Tuning an antibody against a Pseudomonas monteilii DUF2384 protein

Target, a DUF2384 domain-containing protein or one domain of it: MDHSERVWLLAEQVLGDKVKAAIWLSLPRADFDGCSAAEILGERNGCQRVIELLERLLNEHAGCTALAKATALH

Starting antibody Fv, with heavy (HC) and light (LC) variable domains: VH: QVQLQQSGAELVKPGASVKISCKASGYTFTFFFMNWVKQRPGKGLEWIGQIFPSIGLINYNGKFKGKATLTADKSSSTAYMQFSSLTSEDSAVYFCARTGGRGGPGLAYWGQGTTLTVSS VL: DIQMTQTTSSLSASLGDRVSISCRASQDVNKYLNWYQQKPDGTVKLLIHYASNLHSGVPSRFSGSGFGTDYSLTITNLEQEDIATYFCQQRGGIVWTFGAGTKLEIK

This is the structural model for those sequences.
């Protein structure tokens, strides 16, 4: 499996669908000096940097989901 | 060196369909988004959308969704854009453009353009 | 969609001059702003990304600046090869949009 394919599949999993994944991967980021995540995939360790970012987002997403559920019970 | 070679000019009638190609060389085709841009005189440039050839992920400008269909053939390193139900408003030069990588994000590499003329 | 406005459609200058080309966004684009050069033969090249970062191989006489909604491209020591149309483009939104372009002529 291509390393970039792993990143795309993980992004789809974390963000919920292919369109959201494509949007997220194509948006520029200040922490990548104006590059998008997709644009750094070809760099040495670029895929790993993006995987780590997606894993952090997954942890934040899970936390947000839990908070939203708790808020709705009010 | 990165090269994007587009198919030749097209002259078609209203209501027809057309498929424009963009053959990539000098890089790993599947690792980069391929973008399409429309240029009409006096109307500037319009981004049509992008495709990631590795797994066929597509993001369209909503203005062109339903008008343009983006595809890619990994075995030939060729991206395609197909239009349907052509009108005179579709007459333009169409570019394919690859996103950059390190040192050149955005539309770093451009094809030579394909002129489409829709005329009765 | 974010509208990009280049109010100057064309300008004329002399060799060796300094010119600036303005670009205004309809909302904050957070420096996610690129500049492109289109030569008369139709060839398009990326000049500047992230408002001020010079693309590899572009002469240092090109520079970009700005933040928020107001951006500019500056060219110093104009050369004959600088005859072109210059486009700004934002990529801060989901839909990327371009300015209408500024055509530069050299007398």
């Amino acid at each position: 499996m291509d390393h970039s394919e792993r990143v795309w599949l993980l992004a789809e999993q974390v963000l919920g669908d292919k369109v959201k994944a494509a949007i997220w991967l194509s948006l520029p980021r200040a922490d990548f000096d104006g590059c998008s995540a997709a644009e750094i995939l070809g760099e040495r360790n670029g895929c790993q940097r993006v995987i780590e970012l997606l894993e952090r987002l997954l942890n934040e997403h899970a936390g947000c989901t839990a908070l939203a559920k708790a808020t709705a019970l009010h | 060196q990165v090269q994007l070679q587009q198919s030749g000019a097209e002259l078609v009638k209203p209501g027809a369909s057309v498929k424009i190609s963009c053959k990539a060389s000098g890089y790993t085709f599947t690792f980069f988004f391929m973008n399409w841009v429309k240029q009409r005189p006096g109307k500037g440039l319009e981004w049509i959308g992008q495709i990631f050839p590795s797994i066929g992920l597509i993001n369209y400008n909503g203005k062109f969704k339903g008008k343009a269909t983006l595809t890619a053939d990994k075995s030939s390193s060729t991206a395609y854009m197909q239009f349907s139900s052509l009108t005179s408003e579709d007459s333009a030069v169409y570019f394919c453009a690859r996103t950059g990588g390190r040192g050149g994000p955005g539309l770093a590499y451009w094809g030579q353009g394909t002129t489409l003329t829709v005329s009765s | 969609d974010i509208q990009m406005t280049q109010t100057t459609s064309s300008l004329s200058a002399s060799l060796g001059d300094r010119v600036s080309i303005s670009c205004r966004a309809s909302q904050d684009v957070n420096k996610y702003l690129n500049w492109y050069q289109q030569k008369p033969d139709g060839t398009v090249k990326l000049l500047i990304h992230y408002a001020s970062n010079l693309h590899s191989g572009v002469p240092s006489r090109f520079s970009g600046s700005g933040f928020g909604t107001d951006y500019s491209l500056t060219i110093t020591n104009l050369e004959q090869e600088d005859i072109a149309t210059y486009f700004c483009q934002q990529r801060g939104g989901i839909v990327w949009t371009f300015g209408a372009g500024t055509k530069l002529e050299i007398k």

Numbering runs sequentially along each chain, and residues without an HC or LC label belong to the target. The site combined helical residues, including Trp8, Ile23, Ser26, Ala38 and Glu39, with a loop from Leu27 to Ser36. Initially, HC CDR-H1 and CDR-H2 gathered around Trp8, the LC covered much of the loop, and both chains reached Glu39.

All structures and binding effects here were computed, not measured, and may be mistaken. Each design was compared with the template, the best sequence up to that point.

LC R91A, in CDR-L3, was predicted to weaken binding. LC Arg91 had formed a salt bridge with Glu39 and rested against Pro28, whereas alanine only grazed the proline. The pose shifted, and HC Phe33 and HC Phe52 left Trp8. The long, positive side chain probably helped anchor the antibody.

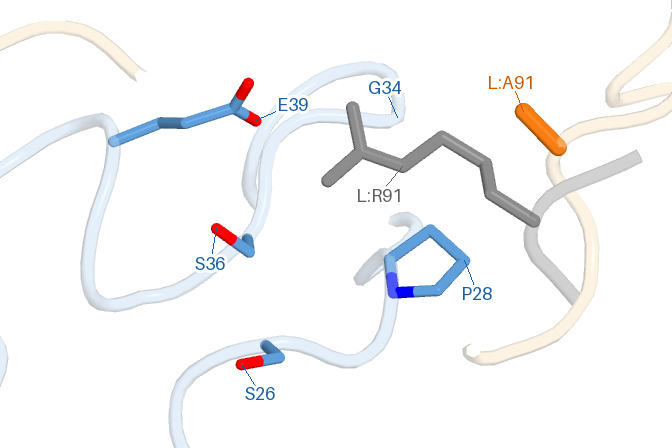
LC R91A near Pro28 and Glu39, with the old side chain gray, the new one orange and target residues blue. Each close-up shows one of several predicted models, with close polar atoms joined by dashes; some don't hold up in repeat predictions, and the text doesn't count them.

HC R102F with LC Y32L greatly underperformed in silico. HC Arg102 in CDR-H3 had lain against Glu43, while LC Tyr32 in CDR-L1 had covered Pro28, Arg29 and Gly34 and hydrogen-bonded to the Ala30 backbone. The variant could not be placed reliably, so its contacts offered no explanation.

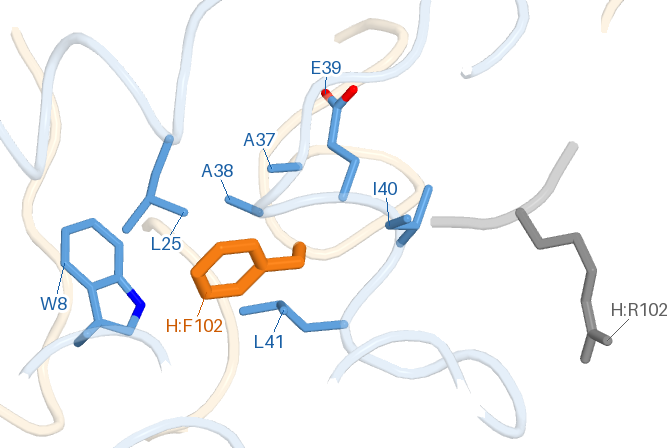
HC R102F laid onto the template's pose, with Trp8, Leu25 and Ala37 through Leu41.

With HC F33L and LC K31N, predicted binding was improved. In CDR-H1, HC Phe33 had touched Trp8, Ser26 and Ala38, but leucine kept only Ala38. LC position 31 made no lasting contact either way. HC Asn59 gained a hydrogen bond to Ser26, while HC Gly106 lost one to Glu39. The smaller side chain may have let its neighbors settle better, though neither replacement was tested alone. This design became the template.

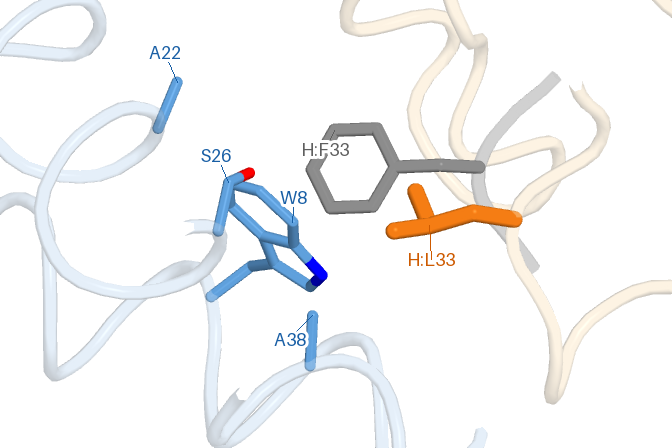
HC F33L beside Trp8, Ala22, Ser26 and Ala38.

The modelled interaction got much weaker with LC N30T and LC Y32Q. LC position 30 had no stable contact before or after. Glutamine at LC 32 retained only Pro28, giving up Arg29, Gly34 and the bond to Ala30. A flexible polar side chain was plausibly a poor substitute for a broad ring, although the pairing left that unproven.

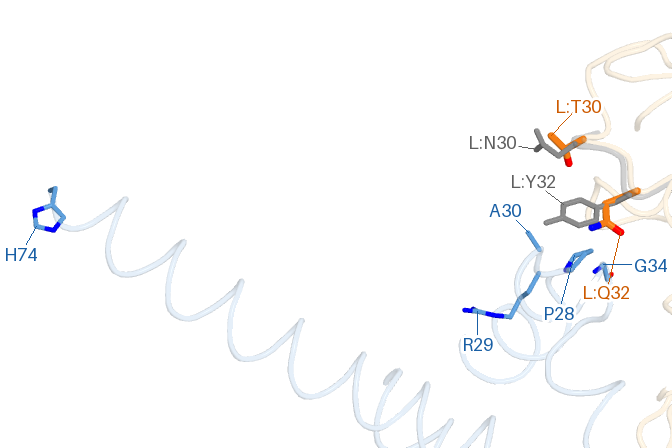
LC Y32Q and LC N30T with Pro28, Arg29, Ala30 and Gly34.

HC S54R and HC L57P, both in CDR-H2, left predicted binding essentially unchanged. Where serine had only skimmed the target, arginine formed a salt bridge with Glu5 and lay against Trp8. Proline, however, gave up the leucine's contacts with Trp8 and Ala22. The pose moved and the HC Asn59 bond to Ser26 disappeared, so gains and losses may have cancelled. The template was kept.

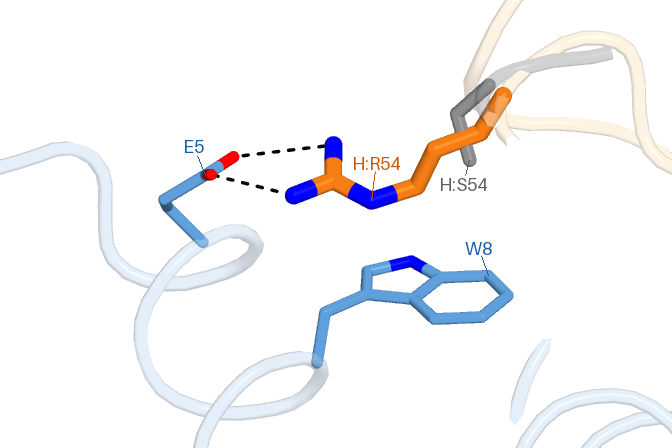
HC S54R near Glu5 and Trp8, with the old binder laid onto the new pose.

The design carrying HC F52M and LC R91K was predicted to bind far more weakly. Methionine in CDR-H2 kept the phenylalanine's contact with Trp8 and added Ala22. Lysine preserved the Glu39 salt bridge but lacked the hydrogen bond that LC Arg91 made to the Ser26 backbone in this template. Either the aromatic ring or arginine's branched, hydrogen-bonding tip could have been missed. Keeping the charge was not enough to protect this pair.

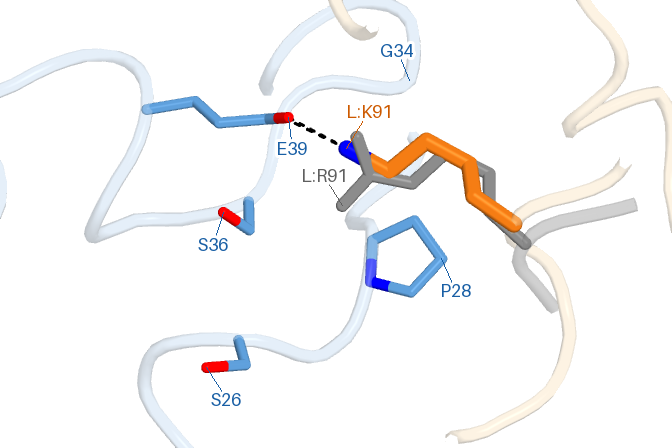
LC R91K among Ser26, Pro28, Gly34, Ser36 and Glu39.

LC I94E, in CDR-L3, underperformed in silico. Glutamate still touched Ile23, as isoleucine had, but a carboxylate against a hydrocarbon side chain probably paid for shedding water with little in return. LC Arg91 also lost its bond to Ser26, and HC Arg102 left Glu43.

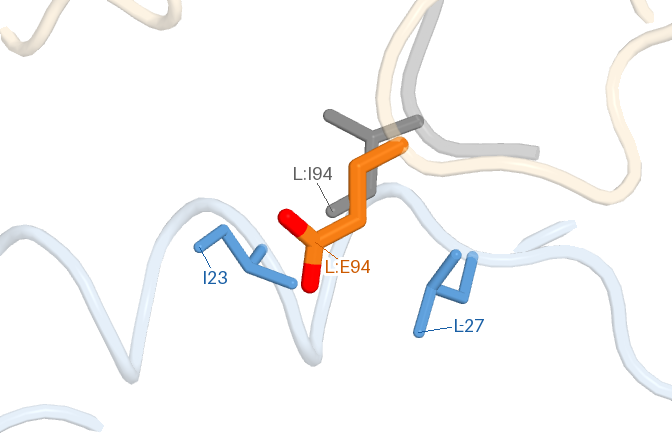
LC I94E beside Ile23 and Leu27.

Pairing HC T30L with LC I94V made little difference to predicted binding, and neither was retained. Leucine in CDR-H1 lost the threonine's hydrogen bond to Asp2. Valine, shorter than isoleucine, only brushed Ile23 and Leu27. Together with the glutamate result, this suggested that nonpolar character mattered more at LC 94 than close packing.

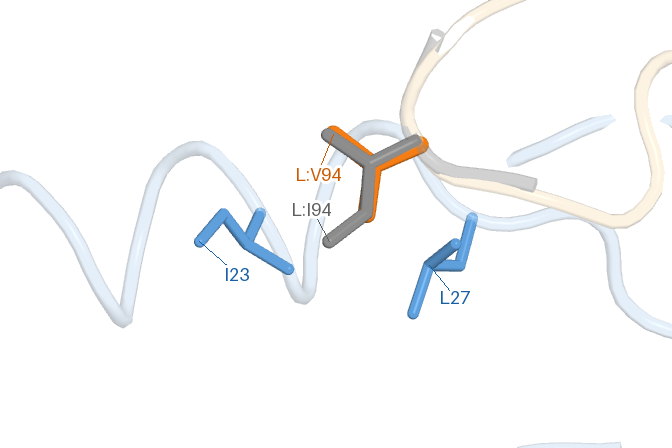
LC I94V beside Ile23 and Leu27.

HC T99H, in CDR-H3, was predicted to strengthen binding. Both threonine and histidine lay against Glu39, with no new bond evident there. Elsewhere, HC Leu33 reached Glu39, HC Ser54 hydrogen-bonded to Ser4, and HC Ile55 met Glu5. The larger polar ring may have suited the acidic neighbor and helped seat the other loops. The replacement joined the template.

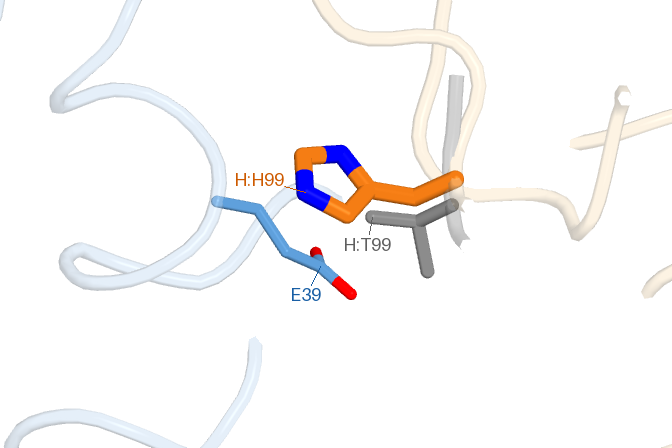
HC T99H next to Glu39.

Predicted binding was reduced by HC F31V with HC L33V. HC position 31 exchanged Gly42 for Ser4 and Leu41. At HC 33, leucine had pressed against Ala38 and Glu39, while valine made only glancing contact with Trp8 and Ala38. The recently gained contacts of HC Ser54 and HC Ile55 vanished too. Shrinking both side chains may have left CDR-H1 fitting too loosely.

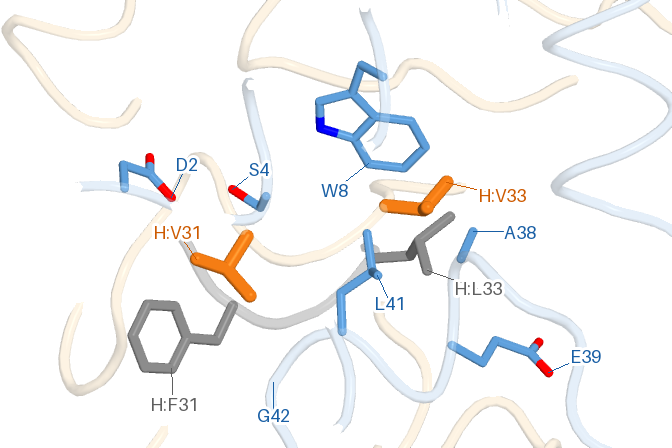
HC F31V and HC L33V with Ser4, Trp8, Ala38, Glu39, Leu41 and Gly42.

HC R102I made the modelled interaction much weaker. The backbone of HC Arg102 had hydrogen-bonded to Glu43. Isoleucine touched Ile40 and Glu43 without that bond, and HC Leu33 lost Glu39. A branched hydrophobic residue may have altered the loop's shape, or the positive charge may have been useful near this acidic surface. Either reading also fitted the earlier design with phenylalanine here.

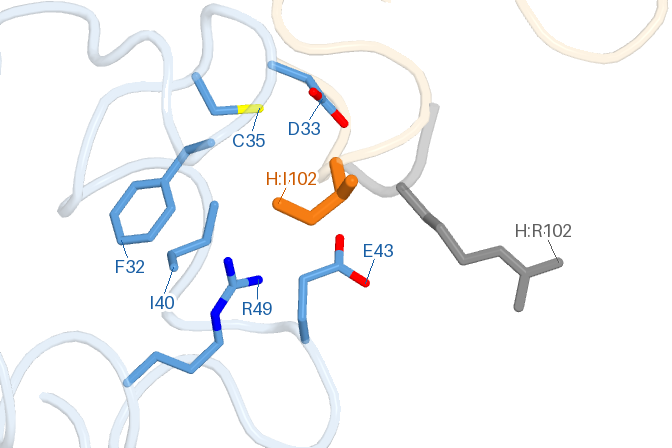
HC R102I near Asp33, Cys35, Ile40 and Glu43.

Predicted binding stayed about level with HC L57I and LC G92A, so the template stood. Isoleucine kept Trp8 but lost the leucine's contacts with Ala22 and Leu25, while HC Phe52 picked up Trp8. Alanine in CDR-L3, like glycine, merely skirted Leu27 and Pro28. Both positions seemed to accept a conservative change.

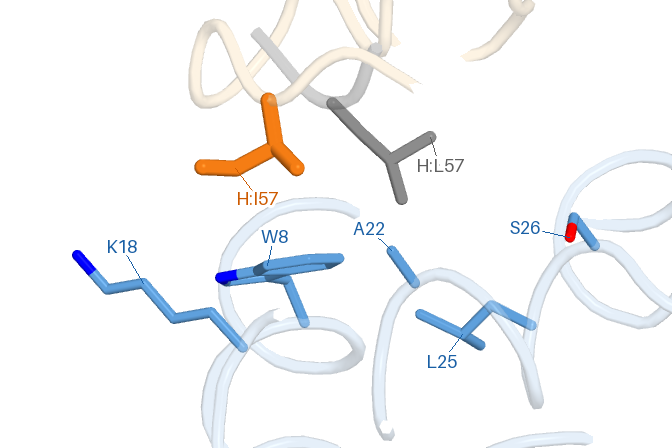
HC L57I with Trp8, Lys18, Ala22, Leu25 and Ser26.

LC Y50T, in CDR-L2, also left predicted binding largely unchanged and was not carried forward. Tyrosine had covered Asp33 and Gly34, whereas threonine scarcely reached Asp33, and LC Tyr32 lost Arg29. The ring at LC 50 apparently contributed little, a reminder that a visible contact need not be an important one.

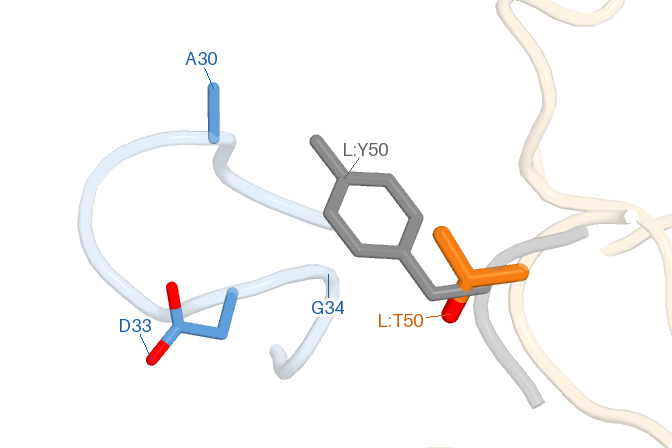
LC Y50T near Ala30, Asp33 and Gly34.

A design with HC L33H and LC Y50V was predicted to bind more weakly. Histidine gained a hydrogen bond to Glu39 but lost the leucine's contact with Ala38, and HC Ser54 released Ser4. Valine only grazed Asp33 and Gly34, which tyrosine had covered. Since threonine had been tolerated at LC 50, the loss of nonpolar packing at HC 33 was the likelier cause, though it was not isolated.

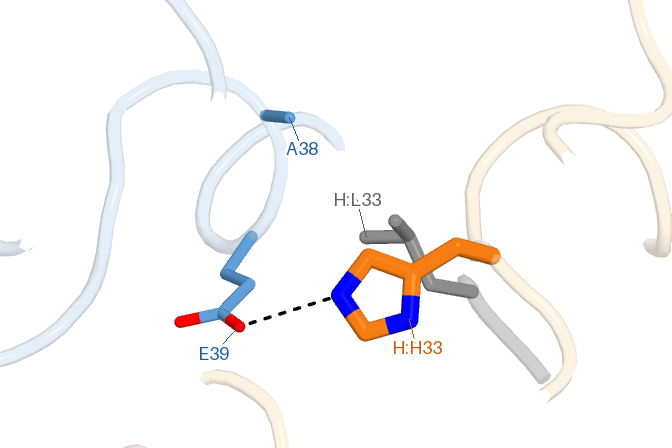
HC L33H beside Ala38 and Glu39.

HC T30N with LC Y32F outperformed the template in silico. Neither threonine nor asparagine at HC 30 held a steady contact in this comparison. Phenylalanine could not make the tyrosine's hydrogen bond to Ala30, but it packed against that residue as well as Pro28, Arg29 and Gly34. HC Phe31 moved from Gly42 to Asp2, and HC Ile55 gained Ser4. The hydroxyl thus appeared dispensable while the ring remained, although the gain belonged to the pair. Both replacements entered the template.

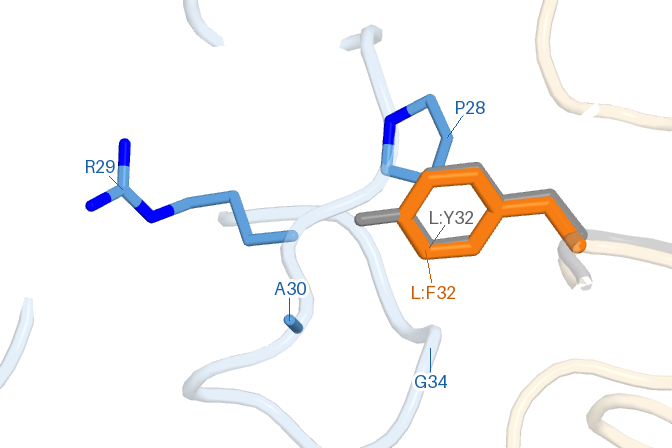
LC Y32F against Pro28, Arg29, Ala30 and Gly34.

With HC N59H, predicted binding was sharply reduced. Asparagine in CDR-H2 had hydrogen-bonded to Ser26, which histidine merely touched. HC Phe31 also lost Asp2, and HC Phe32 lost Gly42. An earlier design had shed the Ser26 bond without a net penalty, so the ring's bulk may have mattered as well.

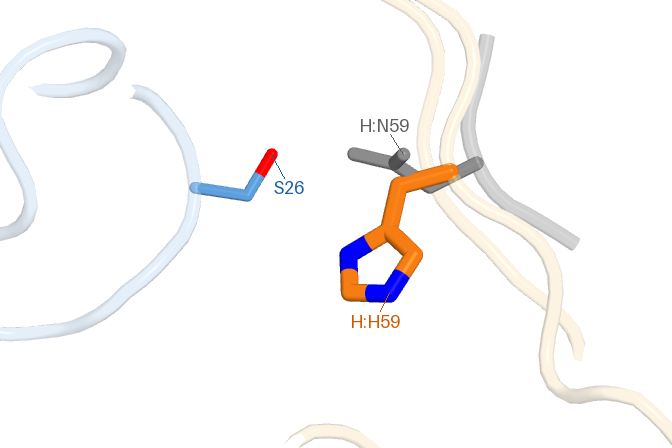
HC N59H next to Ser26.

The best design overall carried HC T30N, F33L and T99H with LC K31N and Y32F. It had a confidently modelled interface and was predicted to bind much more tightly than the starting antibody.

Final sequence: VH: QVQLQQSGAELVKPGASVKISCKASGYTFNFFLMNWVKQRPGKGLEWIGQIFPSIGLINYNGKFKGKATLTADKSSSTAYMQFSSLTSEDSAVYFCARHGGRGGPGLAYWGQGTTLTVSS VL: DIQMTQTTSSLSASLGDRVSISCRASQDVNNFLNWYQQKPDGTVKLLIHYASNLHSGVPSRFSGSGFGTDYSLTITNLEQEDIATYFCQQRGGIVWTFGAGTKLEIK

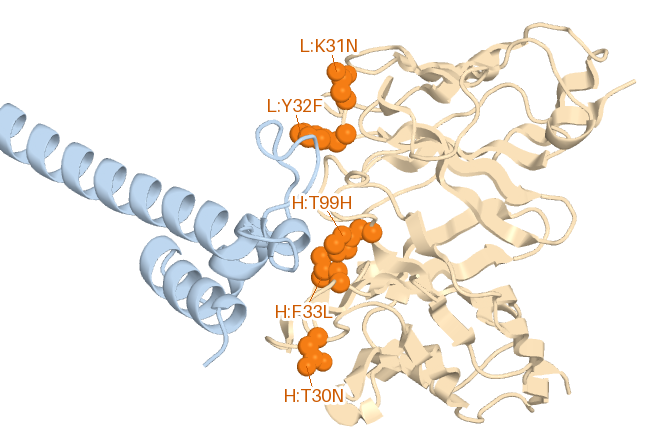
The final complex, with the target pale blue, the binder pale orange and side chains that differ from the start as orange spheres.

Against this target, the predictions favored arginine at LC 91 to pair with Glu39, with histidine at HC 99 and leucine at HC 33 packed around the same glutamate. Single replacements also supported arginine at HC 102 by Glu43, a compact hydrogen-bonding asparagine at HC 59 by Ser26, and a nonpolar residue at LC 94 by Ile23. Paired replacements pointed, less firmly, to an aromatic ring at LC 32 over the loop from Pro28 to Gly34. Hydrophobic CDR-H2 side chains covered Trp8 and its neighbors, while LC 50 had room to vary.

The predictions argued against removing either arginine, placing a negative charge against Ile23, putting histidine at HC 59, or giving up the ring at LC 32. They also discouraged shrinking HC 31 and HC 33 together. A new hydrogen bond or salt bridge was no assurance of better predicted binding when nearby packing was lost with it.